# Designing a minibinder against RelE

The target, the addiction module toxin RelE from Bdellovibrionales (possibly one domain of it): MRRIFIYSPLILKRLAEFAEPEDKARQIENELLNNPESGDVVPATGGVRKFRLPDEGRGKGKRGGIRVFFLDLPHVEKIHLLYLLRKGESTDLAADEKKLLRDLVLILKRESKP

The starting binder, 76 residues long: MKEEIELVKKYKKLYEKVKENPGKLSSEEVVDILLILIEYVGKSENIKNKKYKKEAFSYYMKITKILEKYYLKRER

Predicted structure:
């Protein structure tokens, strides 16, 4: 399976906060290349999924770690890495955040049509 | 309180950029703006000062309205 990973400015900023940002990014990409459908669907966003990875150092494994939000567009072989929440930040997306993600998904899908 | 003031200023600047460039922003710029709004929604829930919270929400609503008008129209 082939995918081009498109990193948002926000997720790049969050990745830079890790001790080894390139290793964390590789971990995210490898997880998604193995199964892009393994993440949980985020309702009302038009296709955004989330999955969990350990935070650096002292994480609780996948259940208590970071949450990565992404959009898989298999028809153009792209995965958009959109946002990342770390442990101790909001536990879930608010309704307004989901609405904005849906608007984002509409633009990304529109731009990815042949 | 400094953190709350900085959030309001950030939204004001973003609104001015969007207002001054109706329909002229690239799709990439609109995506970046939407991501900024998503980050701010999460942080704005922690704004304790009611004046700053109301002001930040006002900019948020104005920005989303312009984006919907110029960039997010549904087509049939």
């Amino acid at each position: 399976m082939r995918r081009i990973f498109i990193y948002s400015p926000l997720i790049l900023k969050r990745l830079a906060e890790f001790a080894e940002p390139e290793d964390k990014a590789r971990q995210i990409e490898n997880e998604l290349l193995n199964n892009p459908e393994s993440g949980d669907v985020v309702p009302a966003t038009g296709g955004v999924r989330k999955f969990r990875l350990p935070d650096e150092g002292r994480g609780k494994g996948k259940r208590g770690g970071i949450r990565v939000f992404f959009l898989d567009l298999p028809h153009v072989e792209k995965i958009h890495l959109l946002y990342l929440l770390r442990k101790g930040e909001s536990t879930d997306l608010a309704a307004d955040e989901k609405k904005l993600l849906r608007d984002l998904v509409l633009i990304l899908k529109r731009e990815s049509k042949p | 309180m400094k953190e709350e003031i900085e959030l309001v200023k950030k939204y004001k600047k973003l609104y001015e950029k969007v207002k001054e460039n109706p329909g002229k922003l690239s799709s990439e710029e609109v995506v970046d703006i939407l991501l900024i709004l998503i980050e701010y929604v999460g942080k704005s829930e922690n704004i304790k000062n009611k004046k700053y919270k109301k002001e930040a929400f006002s900019y948020y609503m104005k920005i989303t309205k312009i984006l919907e008008k110029y960039y997010l129209k549904r087509e049939r």

The site runs along the target's helical stretch from D96 to E111, with P9, L10, K13, L82 and Y83 alongside. Every structure and outcome here is a computed prediction, not an assay result.

Each round edits the binder and compares it with the reference, the best design so far, initially the starting binder.

## The binder's second helix and its neighbours

Problem: With L34A and E39Y, is the binder predicted to become less sticky?

Solution: Yes, less sticky. Binder L34 originally rests against target D103 and L104, and E39 against L10. The variant has no reliable pose, so its contacts are unknown, but alanine probably leaves a gap.

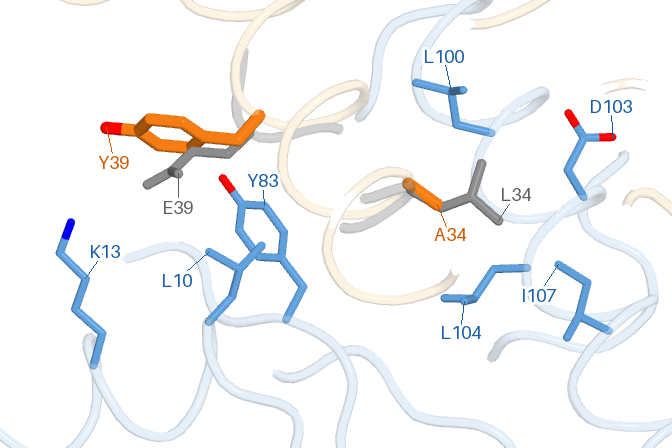
L34A and E39Y overlaid on the reference pose near target L10, D103 and L104, with old side chains gray, new ones orange and target residues blue. Each close-up shows one of several predicted models, with close polar atoms joined by dashes; the description keeps to bonds found in a majority of the models.

Problem: What are L34G and L72I likely to do to binding?

Solution: Likely diminish it. Binder L72, in the loop after the third helix, normally meets target D103 and I107. No dependable pose emerges. Isoleucine reshapes that side chain, while glycine removes L34's and may loosen the helix.

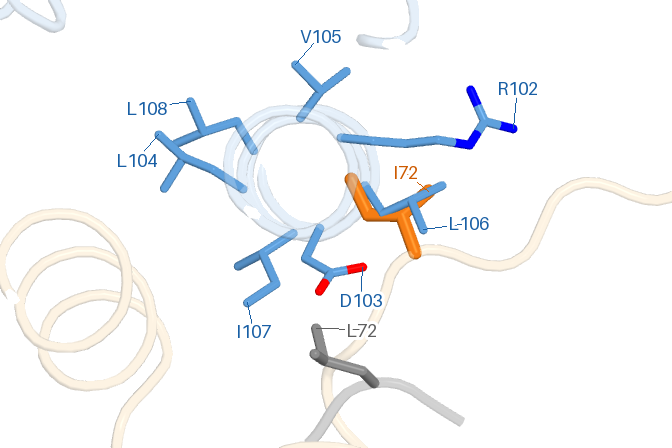
L72I overlaid on the reference pose near target D103 and I107.

Problem: Are L35P and E39D predicted to enhance affinity, reduce it or be neutral?

Solution: To reduce it. Binder L35 nestles among target L10, L82 and L104. Proline may disrupt the helix there, and aspartate has less reach toward L10. The variant's placement is uncertain.

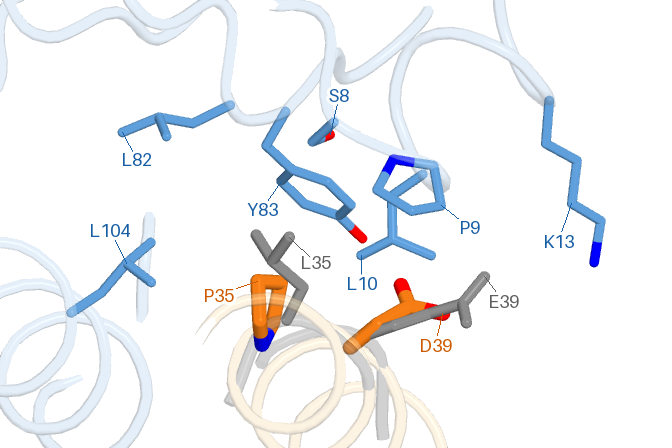
L35P and E39D overlaid on the reference pose near target L10, L82 and L104.

Problem: Do L37F and I38E improve predicted binding over the reference?

Solution: No, it declines. Binder L37 and I38 both cover target L100, and I38 also reaches L101. Burying a charge among leucines is plausibly costly, though without a trustworthy pose phenylalanine's bulk remains a suspect too.

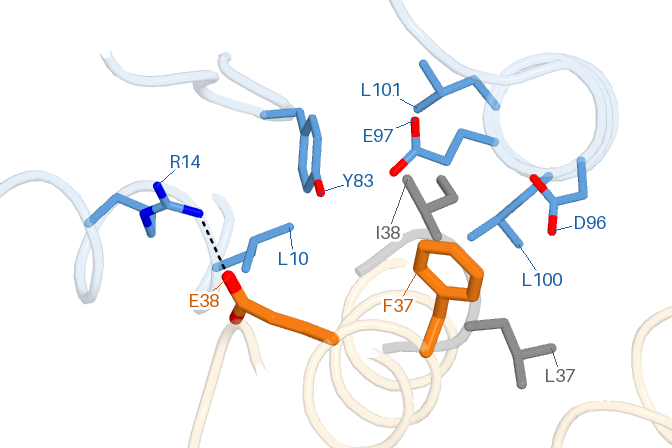
L37F and I38E near target L100 and L101.

Problem: How does the L37H, T64V variant compare in predicted affinity?

Solution: It falls short of the reference, and its pose is unresolved. Binder T64, on the third helix, only grazes target L100. Polar histidine may cover that leucine less well than L37 does.

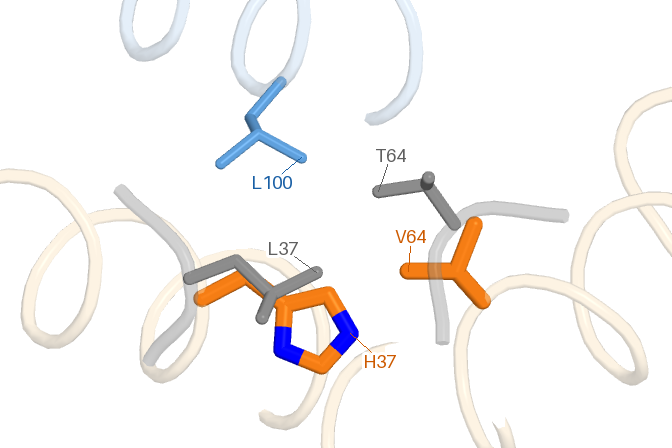
L37H and T64V near target L100.

Problem: With E39N and L72D, should we expect a less sticky binder?

Solution: Yes, and no clear pose is found. Asparagine shortens the side chain lying on target L10. Aspartate puts a negative charge where L72 meets acidic D103 and nonpolar I107, probably suiting neither.

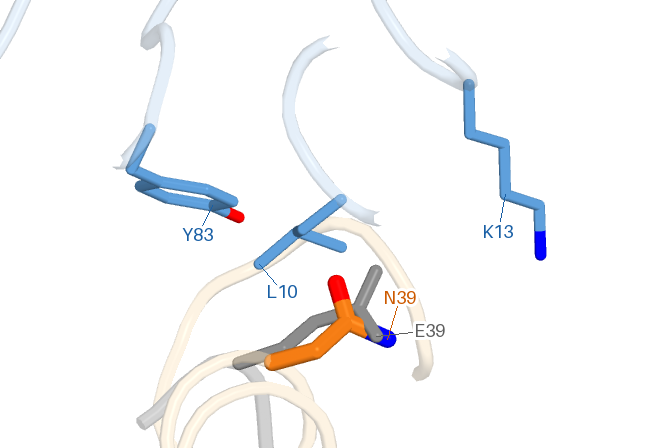
E39N near target L10, K13 and Y83.

Problem: What are E39M and Y71D likely to do to binding?

Solution: Likely weaken it. Binder Y71, on the third helix, makes a backbone hydrogen bond with target R110. Methionine seems reasonable beside L10, as does aspartate near arginine, so with no settled pose the loss goes unexplained.

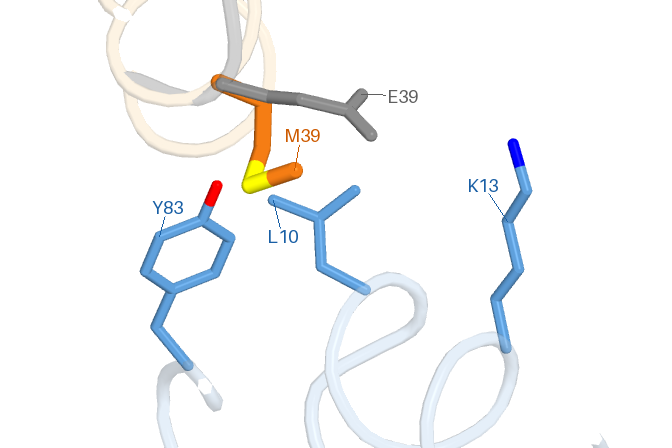
E39M overlaid on the reference pose near target L10, K13 and Y83.

## The third helix and the charged rim

Problem: How would you classify the predicted effect of V30I and E68Y?

Solution: Affinity-reducing. Binder V30 touches target I107, while E68 forms a salt bridge with K99 and sits near like-charged D103. The variant cannot be placed reliably; larger side chains may crowd either spot.

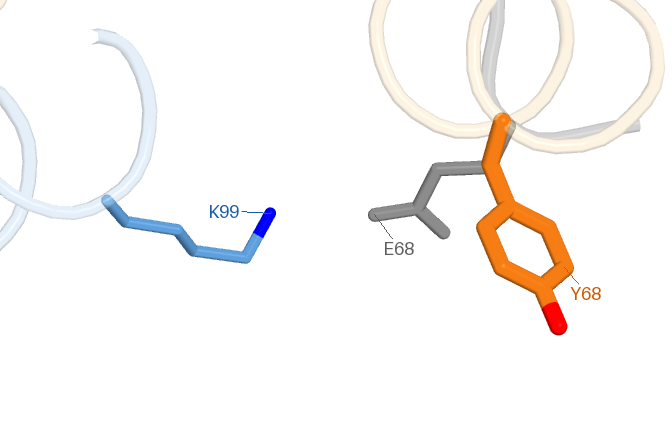
E68Y overlaid on the reference pose near target K99.

Problem: Is modelled binding improved by Y60D and Y71R?

Solution: No, it declines, leaving the pose in doubt. Binder Y60 brushes target D96 and L100, and Y71 bonds to R110. Both edits risk repulsion: aspartate near D96, arginine near R110.

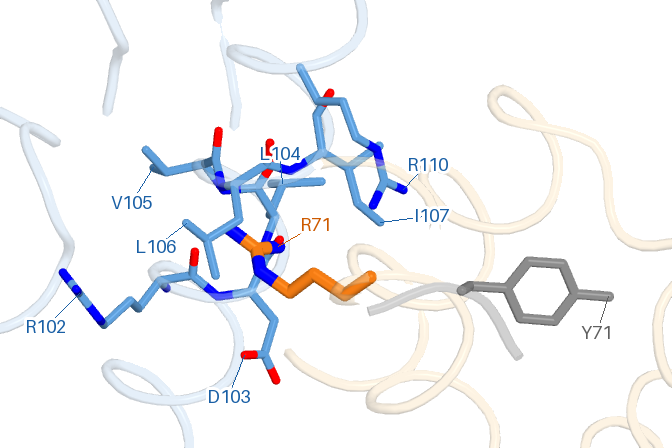
Y71R overlaid on the reference pose near target I107 and R110.

Problem: How does predicted affinity compare after L34F and V41P?

Solution: It trails the reference. Binder V41 lies against target D96 and E97. Proline may bend the second helix, and phenylalanine may overfill L34's place beside L104, but no firm pose confirms either.

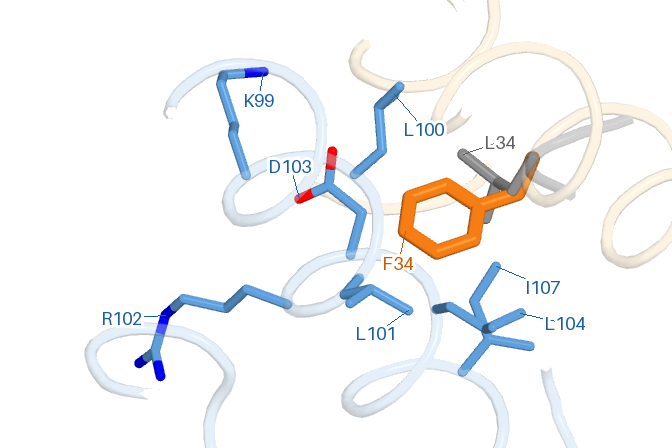
L34F overlaid on the reference pose near target D103 and L104.

Problem: Do D32L and E68D make the modelled binder less sticky?

Solution: No, far stickier, and this becomes the reference. Binder L32 meets target P9 as aspartate did, now with a nonpolar side chain that plausibly suits the ring better. D68 loses the K99 salt bridge here and remains near D103. Elsewhere, binder V31 gains target L108 and Y60 settles against D96, which V41 leaves. Neither edit can be credited alone.

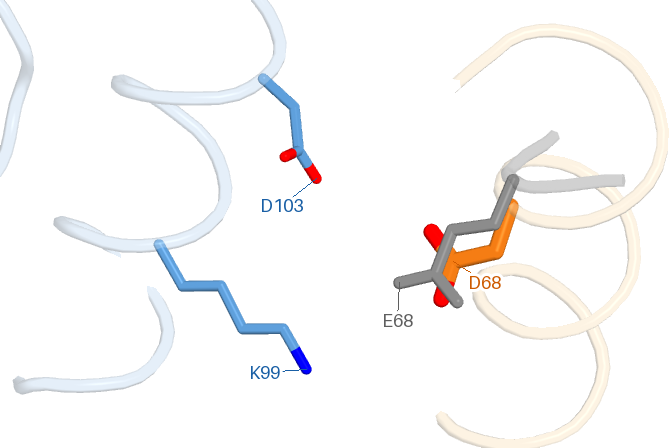
E68D near target K99 and D103.

## The leucine patch and its edges

Problem: What are L34F and L37I likely to do to binding?

Solution: Likely diminish it sharply, and no convincing pose remains. Both edits stay nonpolar, suggesting that shape matters where the binder's leucines meet target L100, D103 and L104.

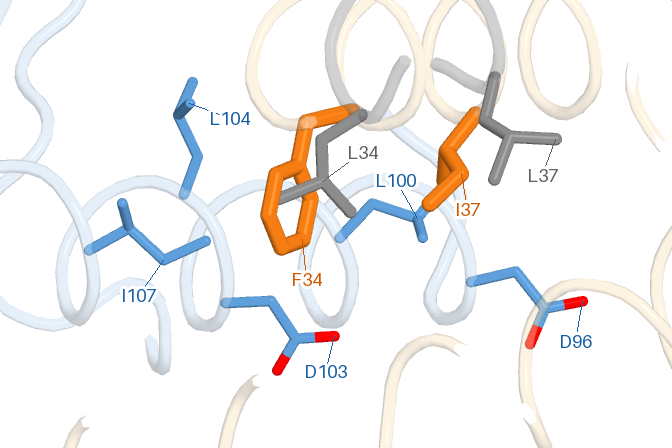
L34F and L37I overlaid on the reference pose near target L100, D103 and L104.

Problem: Would you predict L34E and E45A to be enhancing, reducing or neutral?

Solution: Strongly affinity-reducing, with no credible pose. Binder E45, on the second helix, only skims target A94. The likelier cause is glutamate at 34, facing acidic D103 and nonpolar L104.

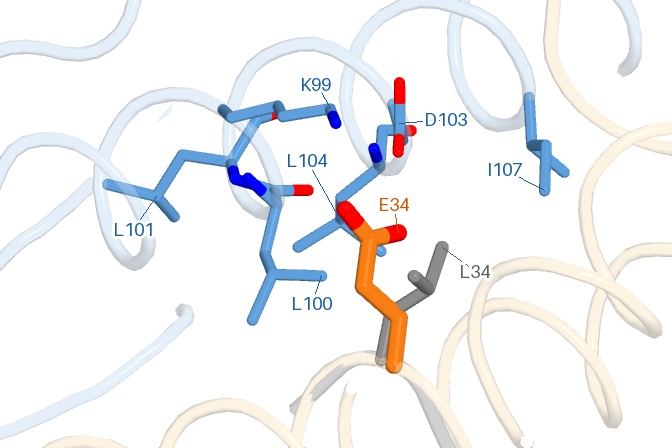
L34E overlaid on the reference pose near target D103 and L104.

Problem: Do I36T and E45Q improve computed binding?

Solution: Yes, and both edits join the reference. Binder I36 brushes target L10, whereas T36 has no lasting contact. Q45 lightly touches E97 as well as A94, and V31 loses L108. Removing a negative charge near E97 may help, but the contacts explain little.

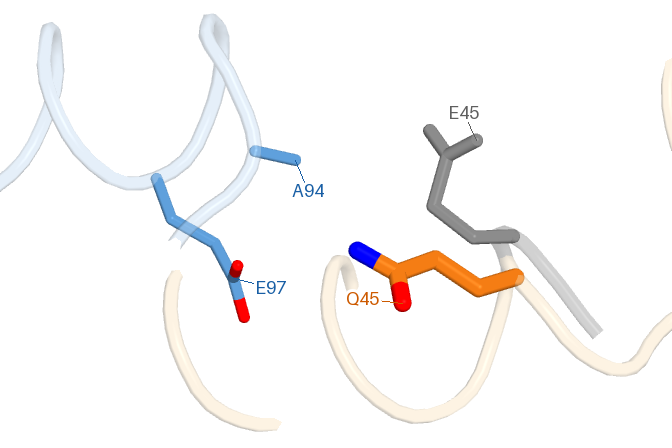
E45Q near target A94 and E97.

Problem: How does the E39N, L72G variant compare in predicted affinity?

Solution: It falls far short. In the current reference, binder E39 also forms a salt bridge with target K13; asparagine keeps only the L10 contact. Glycine gives up L72's hold on D103, L106 and I107, and Y71's backbone bond to R110 disappears. Either edit could account for the drop.

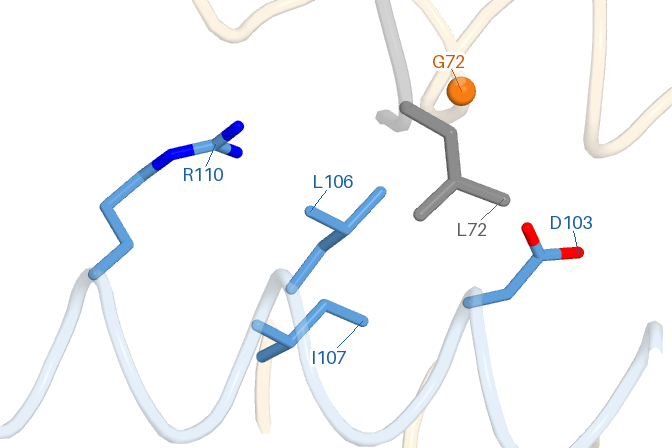
L72G near target D103, L106, I107 and R110.

Problem: With I38L and F57R, is the binder expected to become less sticky?

Solution: No, stickier, and both edits are kept. Binder L38 retains isoleucine's contacts with target Y83, L100 and L101 and adds L10 and E97. On the third helix, R57 forms a salt bridge with D96, which phenylalanine only grazed. V41 also gains L100. Better fit and charge pairing may both contribute.

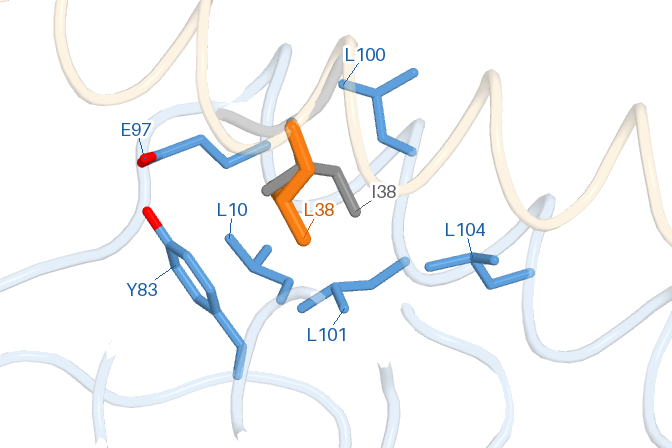
I38L near target L10, Y83, E97, L100 and L101.

## The whole interface

The best design carries D32L, I36T, I38L, E45Q, F57R and E68D. Its predicted binding is far better than the starting binder's, and its modelled interface is confident.

Its sequence: MKEEIELVKKYKKLYEKVKENPGKLSSEEVVLILLTLLEYVGKSQNIKNKKYKKEARSYYMKITKILDKYYLKRER

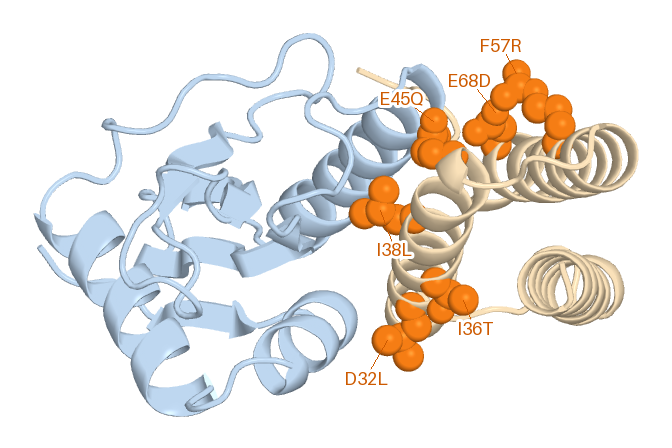
The final complex, target pale blue and binder pale orange, with side chains that differ from the start as orange spheres.

The predictions favor a nonpolar face on the binder's second helix: valines at 30, 31 and 41 and leucines at 34, 35, 37 and 38, covering target L10, Y83, L100, L101, L104 and I107. Binder L32 extends that face to P9, and L72 covers L106 and I107.

Around it, they favor complementary polar partners. Binder E39 pairs with target K13, R57 with D96, and D68, in the final model, with K99. Binder S27 hydrogen-bonds to E111, and Y71 keeps its backbone bond to R110. Some like charges remain, with binder K43 near K13 and D68 near D103.

The predictions disfavor proline or glycine in the second helix, acids facing the target's leucines, and replacements for binder L34, L37, E39, Y71 or L72. Because every edit comes paired with another, these preferences are inferences rather than isolated effects.